Designing a minibinder for the ferric uptake regulation protein

An aspartate stands out on one helix of the bacterial ferric uptake regulation protein, placing a negative charge beside a patch of alanine, leucine and serine. This protein is the target, and the starting design, a 70-residue minibinder, lays its second helix across that patch.

Target sequence: MLPLYLVKTDFATTLKHAGLSVTAVRLSVLDVLTHHPHSDASRLYELVQQQIPTVSIQAVYNNLHALVEAKIIRDIKPKGQLSRYETRMHDNHHHLVCRHCDSVVDADCKGVAPCLSPSYNHGFTIDEAEVIFWGTCPSCQLSTQNGDR

Starting binder sequence: SLLTKEQFLAILEESVSVFQYVLYKEAQEYKQKGDMKRYKEYNKFANELQDVGDDYEEALKLFKKFFGIN

Co-folded model of the target and the binder:
């Protein structure tokens, strides 16, 4: 139990290294997001509020912006959706998105970024590829299979 | 509910803000177990620390009051 708290409060060291103040709200946002990756800001507010009942929605939004700007968390924005947040950074992963339920799952890529290159780069220096794989998750596949029974 | 007073004090000595966060976590665990009395007590203590900021000596006064230490 205590070692688990220390691992999670390693976010305190991360915040200090990035030049950000350590606050209970920032620690709560990071902890919640670690357990609930790909949450949007409204969902994160609900989860943080369960830990810190007095937190305002503005405090959560402001801290999300600060954490993204400090490169401690990353936002992704699937087409037509709100921004989703995650703590995984700089590890060459991408995302699978379900067209039916909007679930988002990490998709690891082999090797270093960029792991996907265009056939012609038009003279660009390419440092990353952001890939979203659209499809149907296993749960929604089962639901569509049950439609004819 | 799994931390001793000594473990709480060690956390407080490192950071008031981390200690405040740990109190919120402990309060949530009590709530999940149905111990609403301890939930409210721990949550209230964590809220009081919001006004204290990084003032270790003031936080220590509140710590001693909460845990019944002279």
């Amino acid at each position: 139990m205590l070692p688990l708290y220390l691992v999670k409060t390693d976010f305190a060291t991360t915040l200090k290294h990035a030049g950000l103040s350590v606050t209970a709200v920032r620690l709560s946002v990071l902890d919640v997001l670690t357990h609930h990756p790909h949450s949007d800001a409204s969902r994160l507010y609900e989860l943080v509020q369960q830990q810190i009942p007095t937190v305002s929605i503005q405090a959560v939004y402001n801290n999300l912006h600060a954490l993204v700007e400090a490169k401690i968390i990353r936002d992704i924005k699937p087409k037509g959706q709100l921004s989703r947040y995650e703590t995984r950074m700089h590890d060459n992963h991408h995302h699978l998105v379900c067209r039916h339920c909007d679930s988002v799952v990490d998709a690891d890529c082999k090797g270093v970024a960029p792991c996907l290159s265009p056939s012609y780069n038009h003279g660009f220096t390419i440092d990353e590829a952001e890939v979203i794989f659209w499809g149907t998750c296993p749960s929604c596949q089962l639901s569509t299979q049950n439609g004819d029974r | 509910s799994l931390l001793t007073k000594e473990q709480f004090l060690a956390i407080l000595e490192e950071s008031v803000s981390v200690f405040q966060y740990v109190l919120y976590k402990e309060a949530q665990e009590y709530k999940q177990k149905g111990d609403m009395k301890r939930y409210k007590e721990y949550n209230k203590f964590a809220n009081e620390l919001q006004d204290v900021g990084d003032d270790y000596e003031e936080a220590l006064k509140l710590f001693k009051k909460f845990f019944g230490i002279n």

Every structure and binding effect described here is computed, and nothing is measured.

At the start, binder S17, V18, Q20, Y21 and Y24 cover a surface that includes target V22, A24 and L27, while binder K25 forms a salt bridge with the aspartate, target D31. Each trial makes its mutations in the template, meaning the best binder so far.

1. Problem: What does E14Y+Y21F+D51P do to the starting design? Solution: Computed binding goes down sharply, and the template stays. Of these binder residues, only Y21 has steady contacts beforehand, with target A24, L27, S28 and D31. The variant cannot be placed reliably on the target, so the cause is unclear.

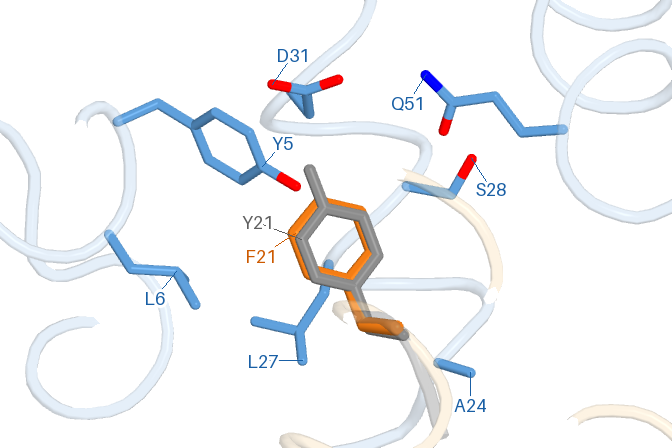
Binder Y21F is shown near target A24, L27 and D31, with the old side chain gray, the new one orange and target residues blue. These views use one predicted model apiece and draw its polar contacts as dashes; the text follows the consensus of the predictions, so the two can differ.

2. Problem: How does Y21F, in helix 2, fare alone? Solution: It outperforms the template in silico and replaces it. Phenylalanine gives up the hydrogen bond to target D31 but still rests against target A24, L27, S28 and D31. This suggests that the ring matters more than the hydroxyl.

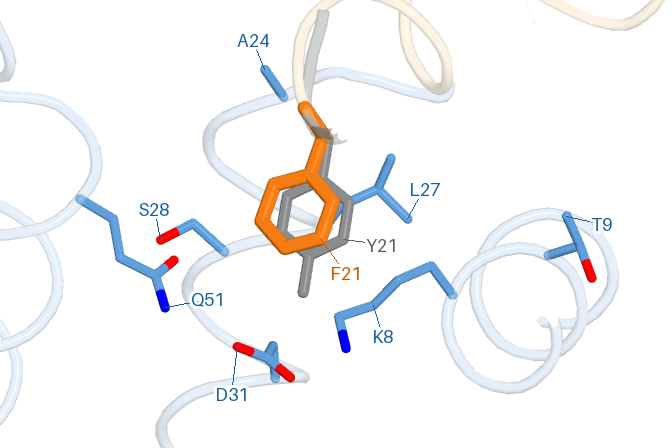
Binder Y21F appears with target A24, L27, S28 and D31.

3. Problem: What happens with E14Y, in helix 1? Solution: It is predicted to destabilize the complex severely and is dropped. Binder E14 has no lasting target contact, and the variant has no dependable placement. Trading a charge for an aromatic ring is costly in this template, for reasons the contacts do not reveal.

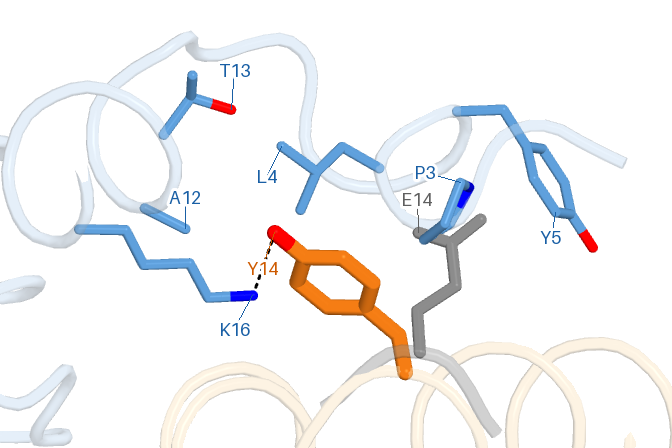
Binder E14Y is drawn with target Y5, A12, T13 and K16.

4. Problem: What follows from L2R+E14Y+F21V? Solution: The variant underperforms badly in silico and is discarded. Binder L2 and E14 have no steady partners, whereas F21 covers the patch around target L27, and the new binding mode is uncertain. Losing the ring may hurt, but E14Y alone already causes a large drop.

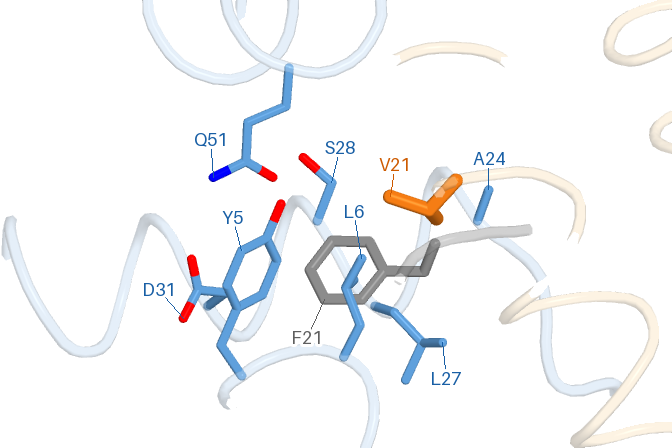
Binder F21V is shown beside target A24, L27, S28 and D31.

5. Problem: How does the template respond to Q7D+S17M? Solution: Computed binding goes down steeply, so neither mutation is kept. Binder Q7 only grazes target L2, while binder S17 lies against target V22 and T23 and hydrogen-bonds to the V22 backbone. Methionine may be too bulky there, although the variant has no trustworthy placement and Q7D could contribute.

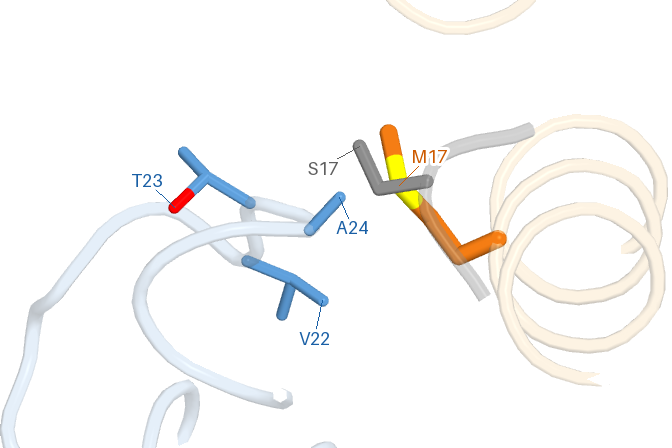
Binder S17M, laid onto the earlier design's pose, appears with target V22, T23 and A24.

6. Problem: What is the effect of S15D+D51P? Solution: The pair is predicted to stabilize the complex, and both mutations enter the template. In the loop before helix 2, binder S15 merely brushes target V22, whereas D15 settles against it and forms a salt bridge with target K16. Binder position 51, in helix 3, has no steady contact either way. The new charge pair is the likelier cause, though this trial does not isolate it.

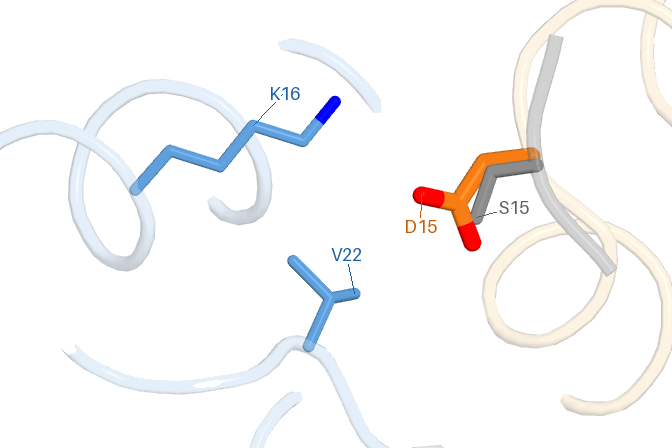
Binder S15D is drawn with target K16 and V22.

7. Problem: Does Y39F, in helix 3, change anything? Solution: It is predicted to weaken binding, so tyrosine stays. Binder Y39 lightly touches target P53, and phenylalanine loses that contact. The hydroxyl may help at this edge, but so faint a contact explains little.

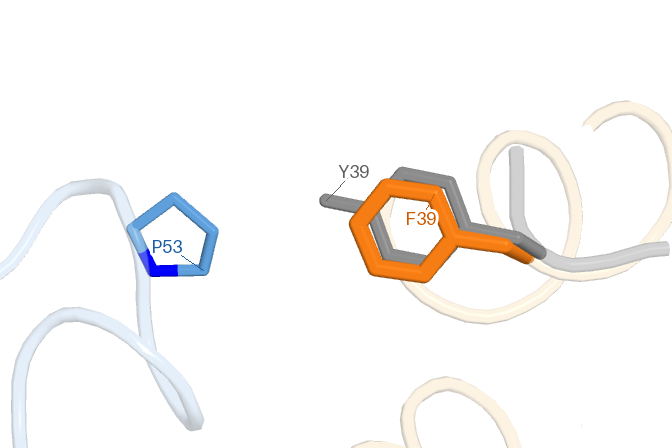
Binder Y39F is shown with target P53.

8. Problem: What comes of Q7F+V18Y+Y39I? Solution: Computed binding goes far down, leaving the template unchanged. Beforehand, binder V18 sits against target L27, binder Q7 skims target M1 and L2, and binder Y39 skims target P53. Afterward, no reliable arrangement emerges. Tyrosine may overfill the space beside target L27, but the three effects cannot be separated.

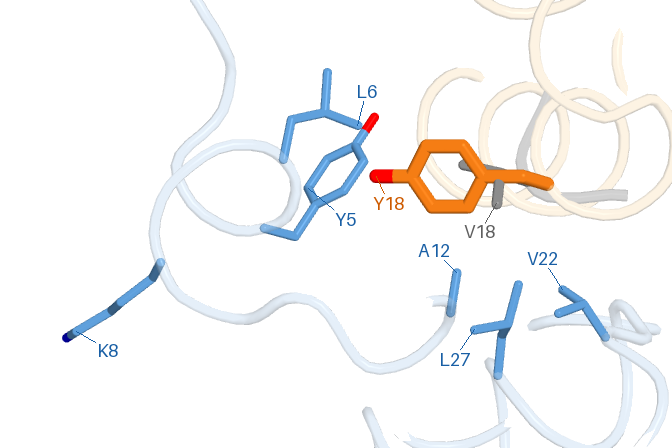
Binder V18Y appears with target A12, V22 and L27.

9. Problem: How does D15L, in the loop, compare? Solution: It underperforms in silico, and aspartate is retained. Leucine loses both the salt bridge to target K16 and the packing against target V22. The binder shifts, so that its E14 takes over those contacts while its V18 leaves target L27. This supports a role for negative charge near target K16.

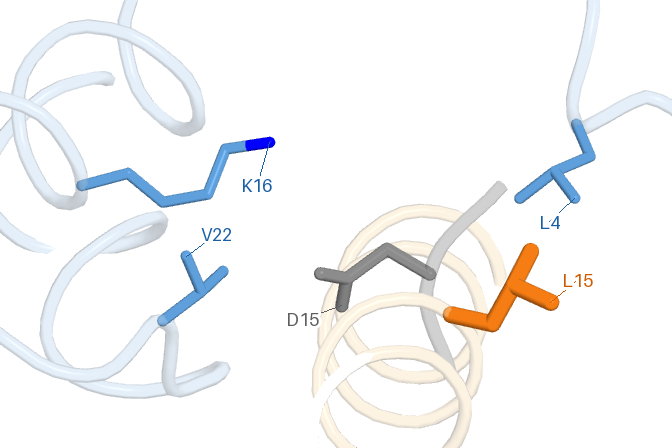
Binder D15L is drawn with target L4, K16 and V22.

10. Problem: What does E14Y do in the present template? Solution: Computed binding goes up, and the mutation is carried forward. Where glutamate has no steady partner, tyrosine lightly touches target A12, T13 and K16. The template differs from that of trial 3 only by S15D+D51P, so perhaps the salt bridge from binder D15 holds the loop where the ring can be accommodated.

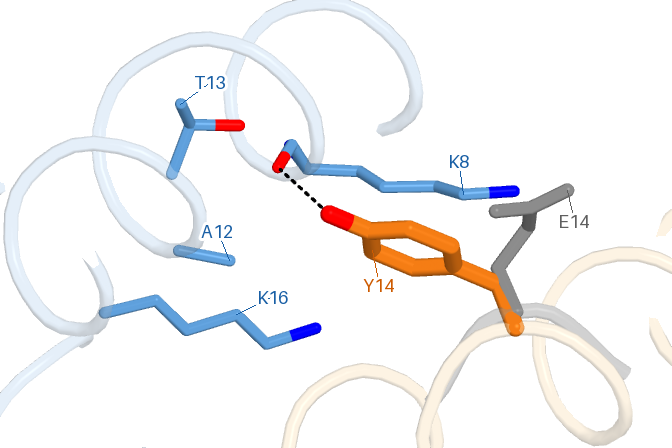
Binder E14Y is shown near target A12, T13 and K16.

11. Problem: What results from Y14F+F21Y+E29R? Solution: The set is predicted to destabilize the complex and is not adopted. Binder F14 trades the tyrosine's light contacts for target T9, and binder R29 reaches target L4, where E29 has no steady partner. Binder Y21 keeps the ring's packing, adds target K8 and Q51, and hydrogen-bonds to target D31 and Q51. However, binder K25 now lies near target K8. Repulsion between these lysines, or the hydroxyl lost at binder position 14, may outweigh the added contacts.

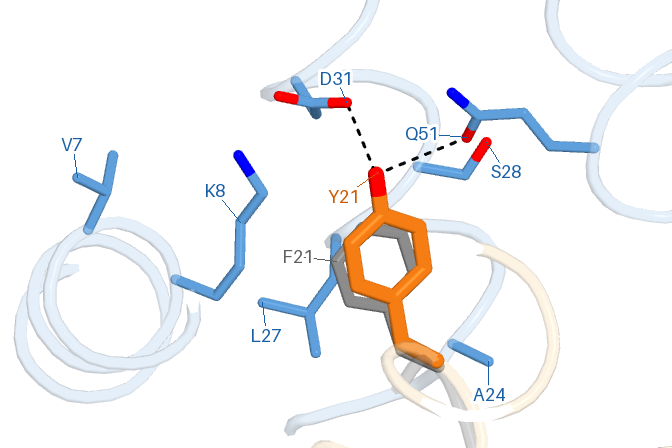
Binder F21Y appears with target K8, L27, D31 and Q51.

12. Problem: How does A10E+S17G+Q28N fare? Solution: It is predicted to strengthen binding and becomes the template. Binder E10 gains a light touch on target P3 and Y5. Binder G17 loses serine's hydrogen bond and only skims target V22, T23, A24 and L27. The hydrogen bond from binder position 28 moves from the backbone of target Q50 to that of Q51, and binder N43 eases off target P53. Smaller side chains may let helix 2 seat differently, but no single mutation can take the credit.

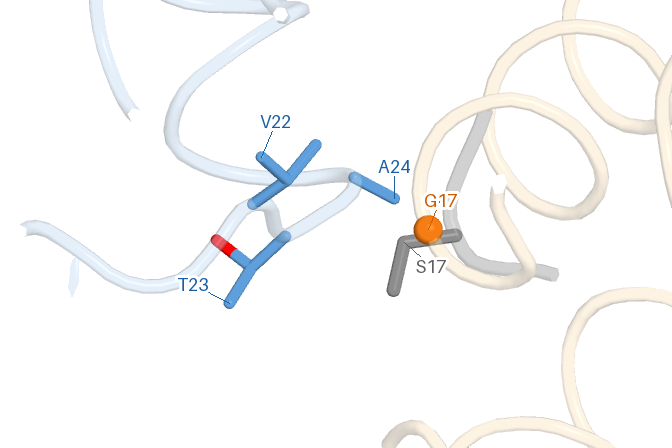
Binder S17G is drawn with target V22, T23 and A24.

13. Problem: What happens when Y14E+D15S restores two starting residues? Solution: Computed binding holds about level, and the template stays. Binder Y14 by now lies against target M1, L2 and A12 and hydrogen-bonds to target D10 and T13, whereas glutamate just grazes target L2 and K16. Serine loses the salt bridge to target K16 and only brushes target V22. The contacts do not explain why these losses are tolerated.

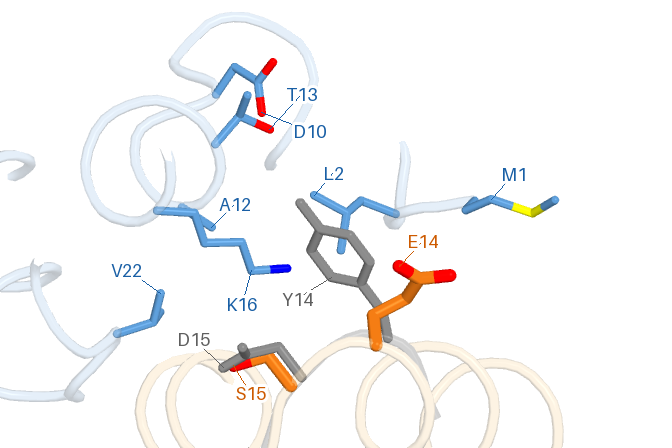
Binder Y14E+D15S is shown with target L2, D10, T13, K16 and V22.

14. Problem: What does F45Y, in helix 3, do? Solution: It roughly matches the template in silico and is not kept. Neither ring has a lasting target contact, so the hydroxyl probably has little to act on. Binder N43 regains its packing against target P53, without evident benefit.

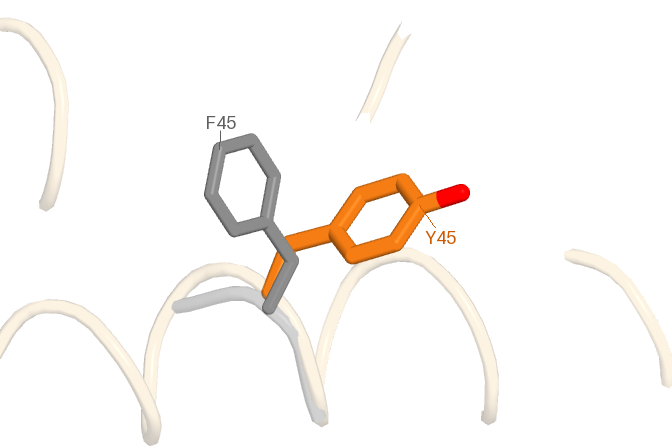
Binder F45Y appears with no target residue close enough to draw.

15. Problem: What is the effect of F21V by itself? Solution: It is predicted to weaken binding greatly, so phenylalanine remains. Valine still meets target A24 and L27 but no longer reaches target S28 or D31, and binder N28 loses its hydrogen bond to target Q51. New packing by binder Y24 and N43 around target P53 does not compensate. A short, branched side chain seems unable to span this patch.

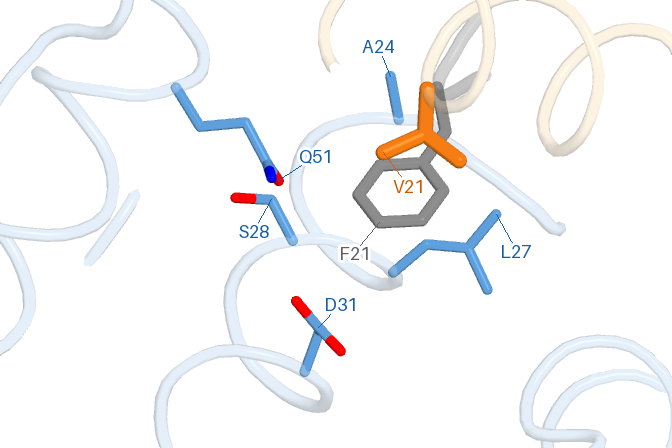
Binder F21V is drawn with target A24, L27, S28, D31 and Q51.

16. Problem: How does Y14E+N43L compare? Solution: Predicted binding is essentially unchanged, and the template stands. Glutamate exchanges tyrosine's packing and hydrogen bonds for a faint contact with target K16, while leucine rests against target P53, which asparagine only grazes. The effects may cancel, or both may be small.

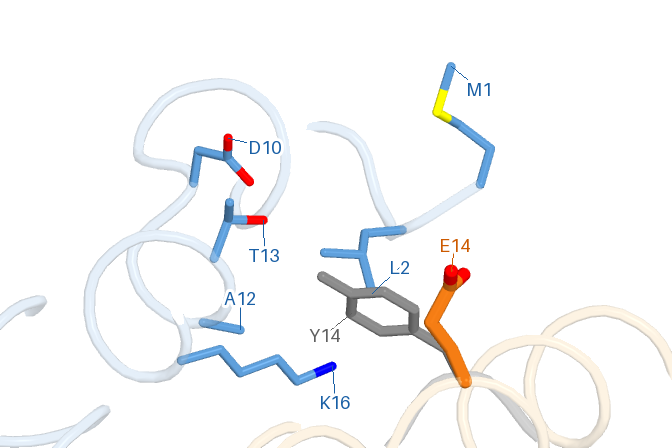
Binder Y14E is shown with target M1, L2, D10, A12, T13 and K16.

17. Problem: What does F21Y do on its own? Solution: It performs about as well as the template in silico, so F21 stays. Tyrosine keeps the packing against target A24, L27, S28 and D31 and restores the hydrogen bond to target D31. As in trial 2, that bond brings no advantage, perhaps because both partners must shed water to form it.

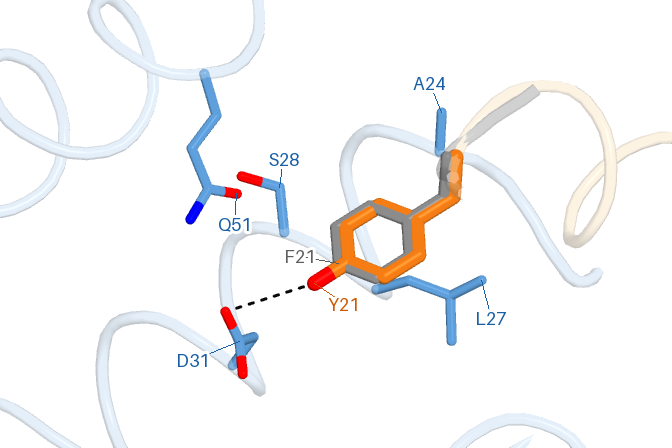
Binder F21Y appears with target A24, L27, S28, D31 and Q51.

The best design overall is the template from trial 12. It carries A10E+E14Y+S15D+S17G+Y21F+Q28N+D51P, far outperforms the start in silico, and has a confidently predicted interface.

Final binder sequence: SLLTKEQFLEILEYDVGVFQFVLYKEANEYKQKGDMKRYKEYNKFANELQPVGDDYEEALKLFKKFFGIN

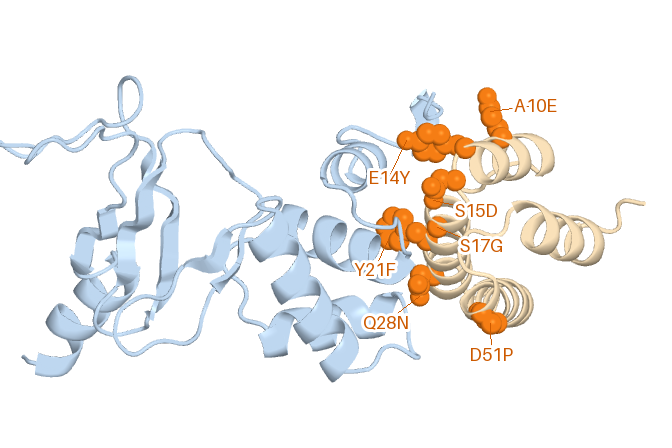
The whole final complex shows the target in pale blue, the binder in pale orange and the side chains that differ from the start as orange spheres.

The predictions favor an interface centered on binder helix 2, with an aromatic ring at position 21 spanning target A24, L27, S28 and D31. Phenylalanine does at least as well as tyrosine. Around it, binder V18 meets target L27, binder Q20 and Y24 meet target A24, and binder K25 pairs with target D31. A small residue at binder position 17 and an amide at 28, reaching the target backbone, fit this arrangement.

At the edges, the predictions prefer aspartate to leucine at binder position 15, facing target K16, and tyrosine to phenylalanine at 39. Binder L3, Q7 and I11 gather around target Y5. Tyrosine at binder position 14 helps only in some settings, and restoring the starting residues at 14 and 15 together is tolerated in the final design. The predictions argue against valine at binder position 21 and, less certainly because those mutations come with others, against bulky side chains at 17 and 18.